Client: What surface of the target does this nanobody cover?

Consultant: The target is the replication-associated protein ORF2/G2P domain-containing protein from Solimonas fluminis, and the covered patch spans a helix and neighbouring strands and loops, mixing acidic, basic and nonpolar side chains. Every structure and binding effect here is a computational prediction, with no experimental measurement behind it.

Client: The target sequence is: MLRAWVDFLVDTDLPIFATLTFRRPVTQRTALRSFREMIDFTNRKLYGTRCWKKPNLLLRWAVVVERGVEGLLHVHALLDAPERDLVLATRHLERVWRKYQGIAQIGPVRSSERCVRYLCKTLPQDGQVELSRNLKKFPK

The starting nanobody is: EVQLVESGGGLVQTGDSLRLSCAASGSLSNLIYMAWFRQAPGKQRELVARVRNSGSLTYADFAKVRFTISRDTAKQTVYLQMSSLRPEDTAVYYCAVTLLSGNYWGQGTQVTVSS

How do they meet?

Consultant: Numbering each chain sequentially, with no antibody scheme, the binder's CDR2 faces the target's acidic D13, D80 and E83. CDR1 lies against the target's I16, E83, L86 and P108, and CDR3 reaches its T90 and G107.

Client: What does S to T at position 54 of the binder do?

Consultant: It is predicted to strengthen binding. In CDR2, serine only grazes the target, whereas threonine hydrogen-bonds to the target's D13 and rests against P15 and V109. The added methyl probably suits those nonpolar neighbours. This mutant becomes the parent sequence, the baseline for comparison.

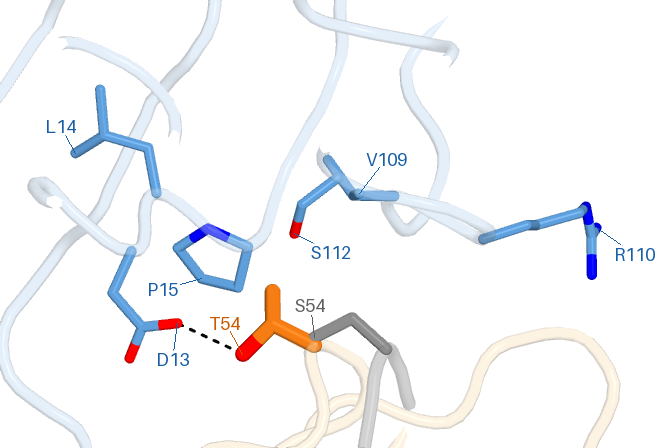
S to T at position 54 near the target's D13, P15 and V109, with the old side chain gray, the new one orange and target residues blue. Here and below, any dashes link polar atoms that lie close in one sampled model; the text goes by what most predictions agree on, which may be fewer bonds.

Client: What about T to A at position 98 with N to L at position 103?

Consultant: Predicted binding strengthens, and both CDR3 changes enter the parent sequence. T98 has no steady contact, while alanine brushes the target's V87. N103 skims V87, and leucine skims R84 as well. Elsewhere, the binder's N30 gains contact with the target's P108 and a hydrogen bond to R110. Less polar residues may suit V87, but such light contacts explain little, and neither change can be credited alone.

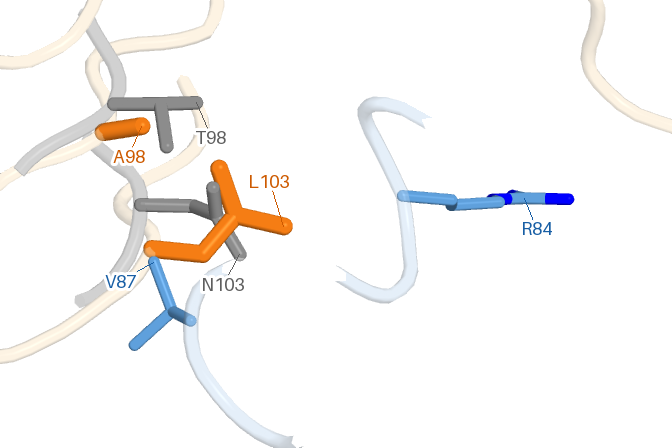
T to A at position 98 and N to L at position 103, with the target's R84 and V87.

Client: And L to S at position 31 with S to G at position 101?

Consultant: That pair is predicted to weaken binding greatly, so the parent sequence stays. Position 31 in CDR1 hardly meets the target's P108 either way. In CDR3, S101 makes a backbone hydrogen bond to the target's R91, which disappears with glycine. Glycine's flexibility may unsettle the loop, though either change could be responsible.

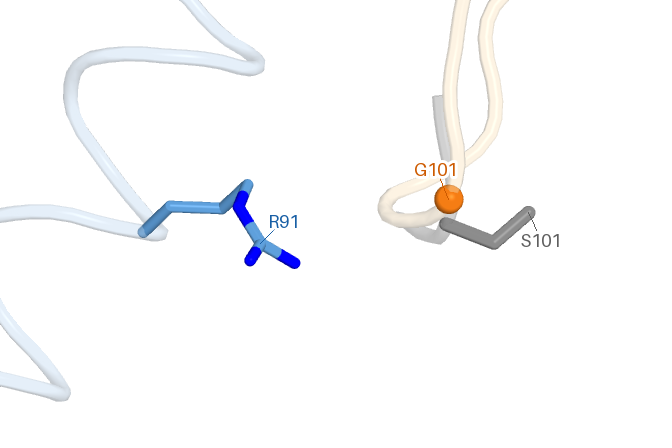
S to G at position 101, with the target's R91.

Client: How does L to G at position 100 fare with L to P at position 103?

Consultant: Binding is predicted to weaken sharply, and the pair is dropped. In the parent sequence, L100 rests on the target's G107 and L103 brushes R84 and V87. The mutant has no reliably modelled placement, so its contacts are unknown. Removing one leucine's bulk and constraining the backbone at the other could plausibly distort CDR3.

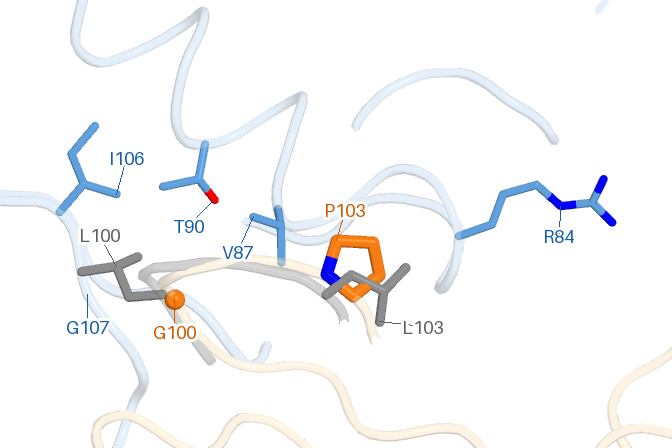
L to G at position 100 and L to P at position 103, with the target's R84, V87 and G107.

Client: What follows from N to G at position 30 with T to P at position 54?

Consultant: A large weakening is predicted, and neither is kept. Glycine gives up N30's hydrogen bond to the target's R110 and scarcely reaches P108. Proline loses T54's contact with the target's V109, and the binder's R52 loses its salt bridge to D80 while finding other partners. Both changes alter backbone freedom, and their effects cannot be separated.

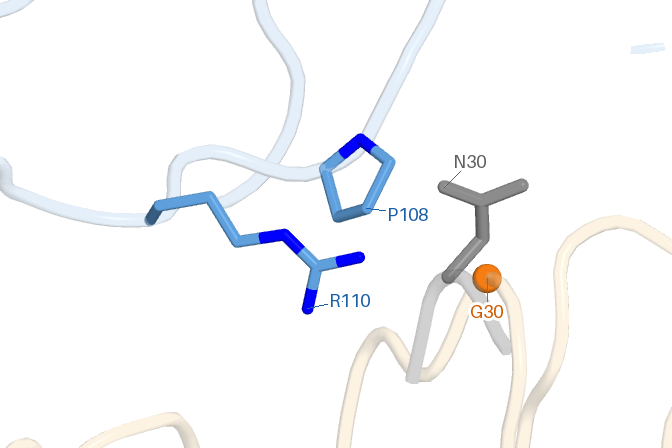
N to G at position 30, with the target's P108 and R110.

Client: What about R to S at position 50 with G to S at position 102?

Consultant: Predicted binding is essentially unchanged, so the parent sequence stands. R50 in CDR2 forms salt bridges with the target's D13 and E83; serine instead hydrogen-bonds to E83. In CDR3, G102 grazes the target's V87 and R91, and serine only V87. New contacts from the binder's L100 to I106 and L103 to V87 may offset the lost bridges.

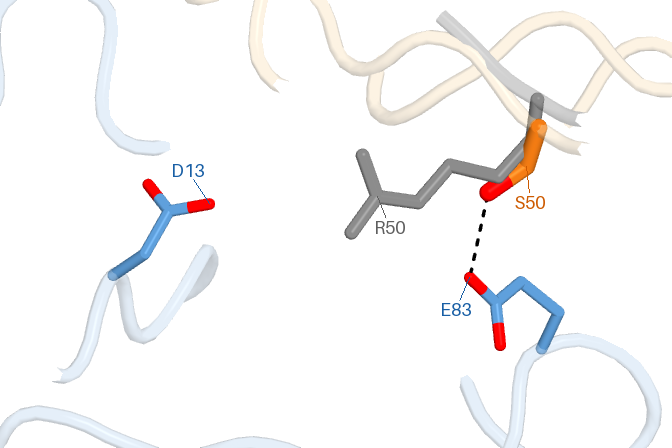
R to S at position 50, with the target's D13 and E83.

Client: And G to S at position 102 with L to F at position 103?

Consultant: This mutant is predicted to weaken binding greatly and is set aside. Both new residues just skim the target's V87, losing light contacts with R91 and R84, and the binder's R50 loses its bridge to D13. Since S102 is tolerated in the previous pair, the bulky phenylalanine is the likelier cause, although it is not isolated.

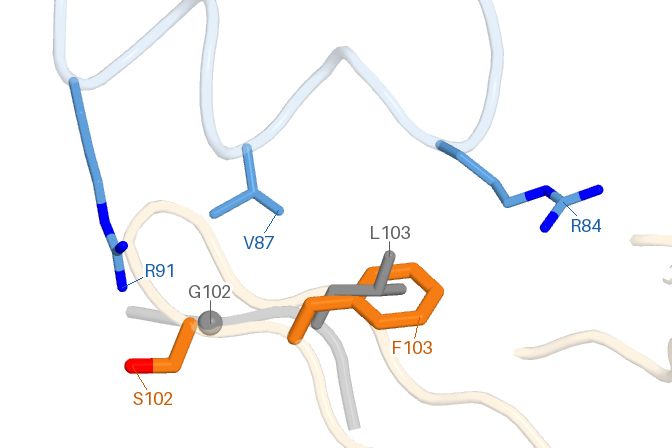
G to S at position 102 and L to F at position 103, with the target's R84, V87 and R91.

Client: What does R to S at position 52 do?

Consultant: It is predicted to weaken binding, so arginine stays. R52 in CDR2 forms salt bridges with the target's D13 and D80, hydrogen-bonds to the D13 backbone and lies against P15. Serine makes no steady contact, presumably lacking both the reach and the charge this acidic patch favors.

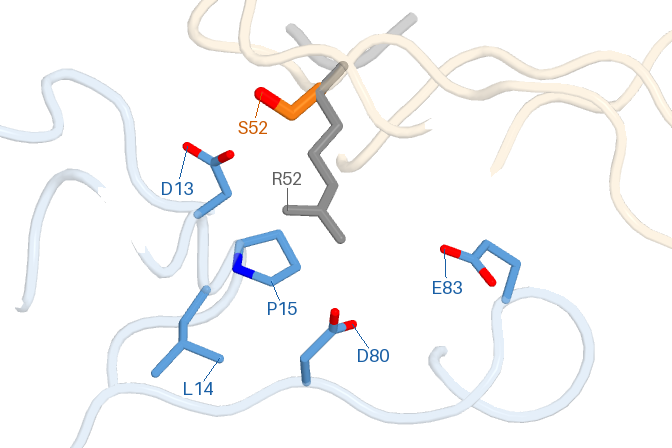
R to S at position 52, with the target's D13, P15 and D80.

Client: How about R to D at position 50 with G to A at position 102?

Consultant: The prediction is a steep weakening of binding, and the pair is discarded. Aspartate replaces R50's two salt bridges with a negative charge beside the target's E83, while alanine, like glycine, only brushes V87. Repulsion is the natural inference, though alanine may contribute.

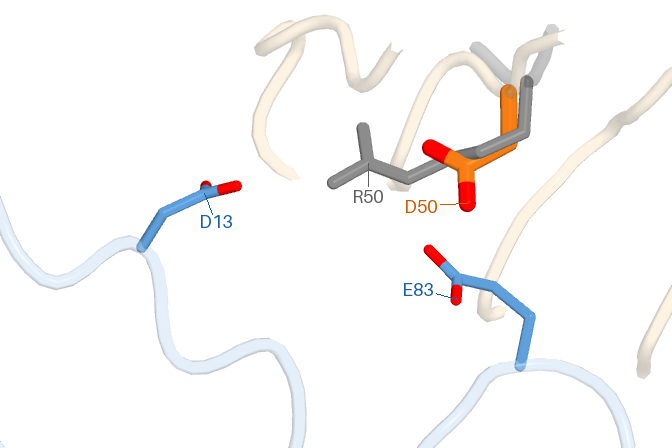
R to D at position 50, with the target's D13 and E83.

Client: And Y to R at position 33?

Consultant: Binding is predicted to weaken greatly, so tyrosine remains. Y33 in CDR1 lies against the target's E83 and hydrogen-bonds to its backbone. Arginine forms salt bridges with D80 and E83 and bonds to the A81 backbone, but the binder loses its N30 bond to R110, its I32 contact with I16 and its framework R45 bond to R84. Attractive local pairings apparently come at the expense of the wider fit.

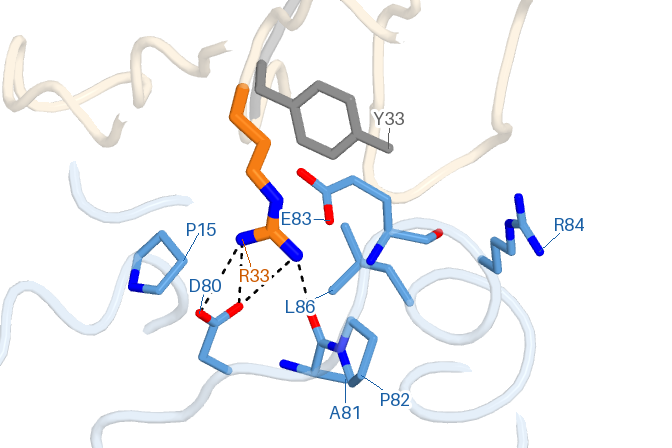
Y to R at position 33, with the target's D80, A81 and E83.

Client: What happens with S to T at position 56?

Consultant: Predicted binding weakens, and serine is retained. S56 in CDR2 hydrogen-bonds to the target's D13; threonine touches D13 without that bond, and the binder's R50 loses its bridge there too. The extra methyl may keep the hydroxyl from lining up.

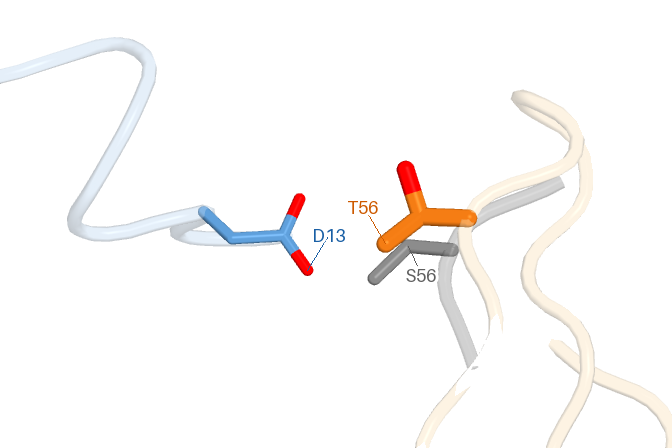
S to T at position 56, with the target's D13.

Client: What about R to K at position 50?

Consultant: Lysine is predicted to weaken binding and is not adopted. It keeps the salt bridge to the target's E83, but loses arginine's close fit against that residue and the bridge to D13. Charge alone seems insufficient. Serine also lacks the D13 bridge yet is tolerated in its pair, so that loss cannot be the whole explanation.

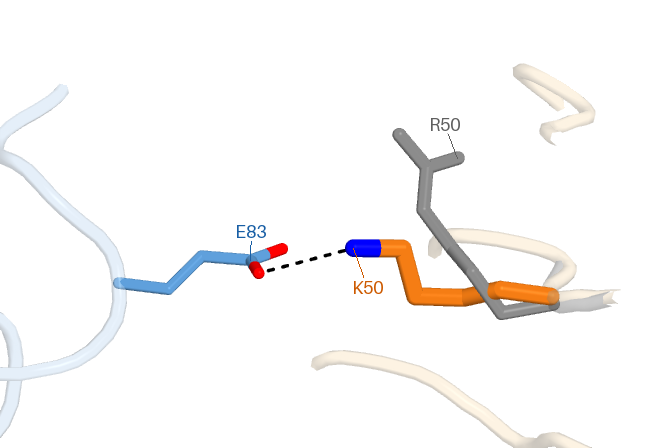
R to K at position 50 beside the target's E83, with the old binder laid onto the new pose.

Client: And T to S at position 54 with L to P at position 103?

Consultant: Together they are predicted to weaken binding severely, leaving the parent sequence as it is. Serine trades T54's contact with the target's V109 for glancing touches, and proline brushes V87 but no longer R84. The reversal undoes an earlier predicted gain, and proline may also strain CDR3; their shares are unknown.

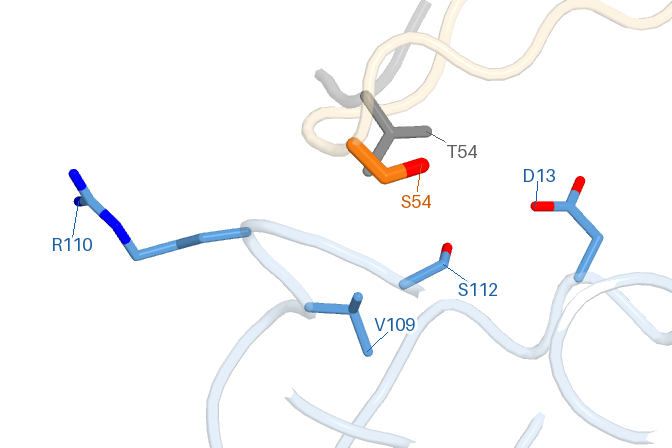
T to S at position 54, with the target's D13, V109, R110 and S112.

Client: How does R to H at position 50 fare with L to F at position 99?

Consultant: Much weaker binding is predicted, and neither carries forward. Histidine hydrogen-bonds to the target's E83 but loses both of R50's salt bridges. Position 99 in CDR3 skims the target's V87 either way, and the binder's Y33 and R45 lose their hydrogen bonds. Serine makes the same bond to E83, so poor accommodation of one or both rings is a possible cause.

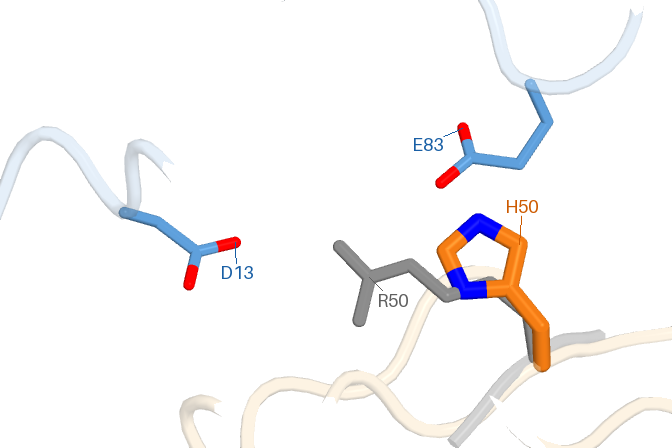
R to H at position 50, with the target's D13 and E83.

Client: What about T to K at position 58 with G to Q at position 102?

Consultant: This pair is predicted to strengthen binding and joins the parent sequence. T58 in CDR2 has no steady contact, whereas lysine lies along the target's E83 and forms a salt bridge with it. Glutamine only grazes V87, but the binder's I32, L100 and L103 gain contacts with the target's L86, I106 and V87, respectively. Lysine offers the clearer rationale, though neither change is isolated.

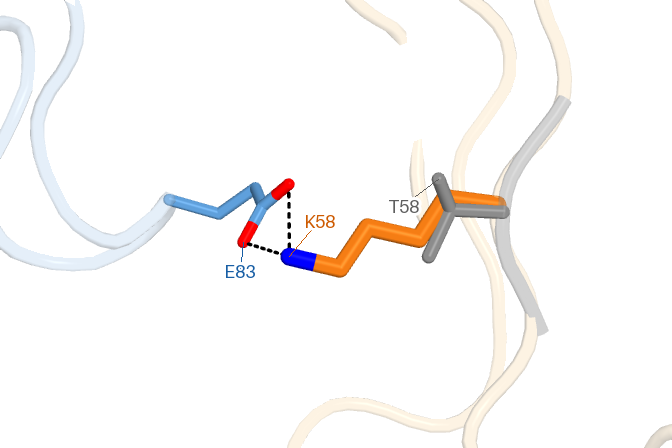
T to K at position 58, with the target's E83.

Client: And Y to H at position 33 with S to D at position 56?

Consultant: They are predicted to weaken binding and are left out. Histidine still touches the target's E83 but loses tyrosine's hydrogen bond to its backbone. Aspartate replaces serine's bond to the target's D13 with a like charge nearby. Either could account for the decline.

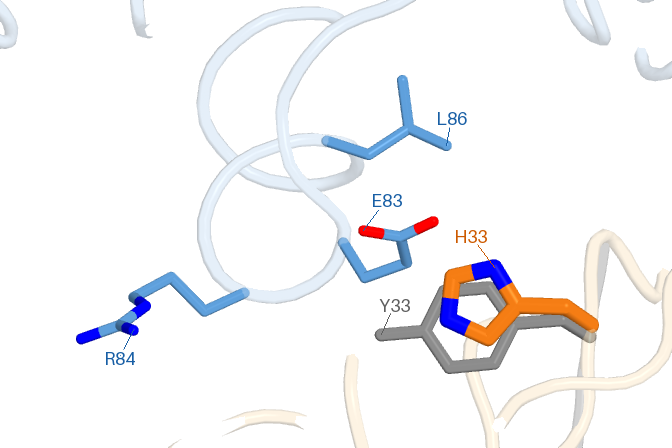
Y to H at position 33, with the target's E83, R84 and L86.

Client: Which design comes out best overall?

Consultant: The one combining T54, A98, L103, K58 and Q102. It is predicted to bind far more strongly than the start, with a confidently modelled interface. Its sequence is: EVQLVESGGGLVQTGDSLRLSCAASGSLSNLIYMAWFRQAPGKQRELVARVRNTGSLKYADFAKVRFTISRDTAKQTVYLQMSSLRPEDTAVYYCAVALLSQLYWGQGTQVTVSS

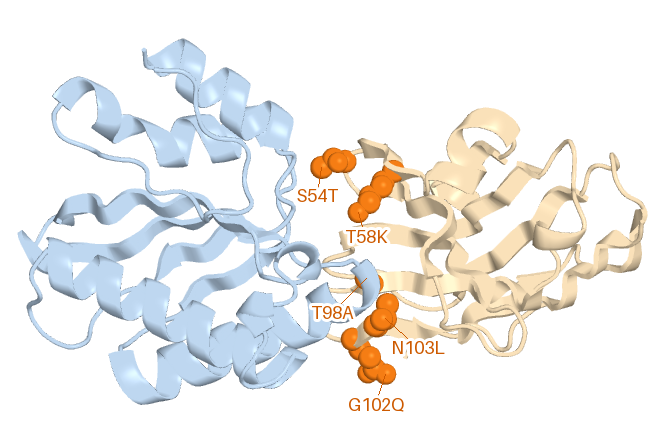
The final complex, with the target pale blue, the binder pale orange and side chains that differ from the start as orange spheres.

Client: So what does this target want from a binder?

Consultant: The predictions favor long, positive side chains in CDR2 facing the target's D13, D80 and E83: arginine at 52, probably lysine at 58, and arginine over lysine at 50, where serine is tolerated in one pairing. They also favor the binder's Y33 against E83, S56 bonding to D13, and T54 beside the loop holding V109 and R110.

Around that core, the binder's N30 bonds to the target's R110, I32 covers I16 and L86, L100 covers I106 and G107, and L103 meets R84 and V87, suggesting a preference for aliphatic side chains at those last three positions.

The predictions disfavor arginine at 33, despite its salt bridges, and threonine at 56. Paired changes also argue, less certainly, against acidic residues at 50 or 56, phenylalanine at 99 or 103, and new glycines or prolines in the contacting loops.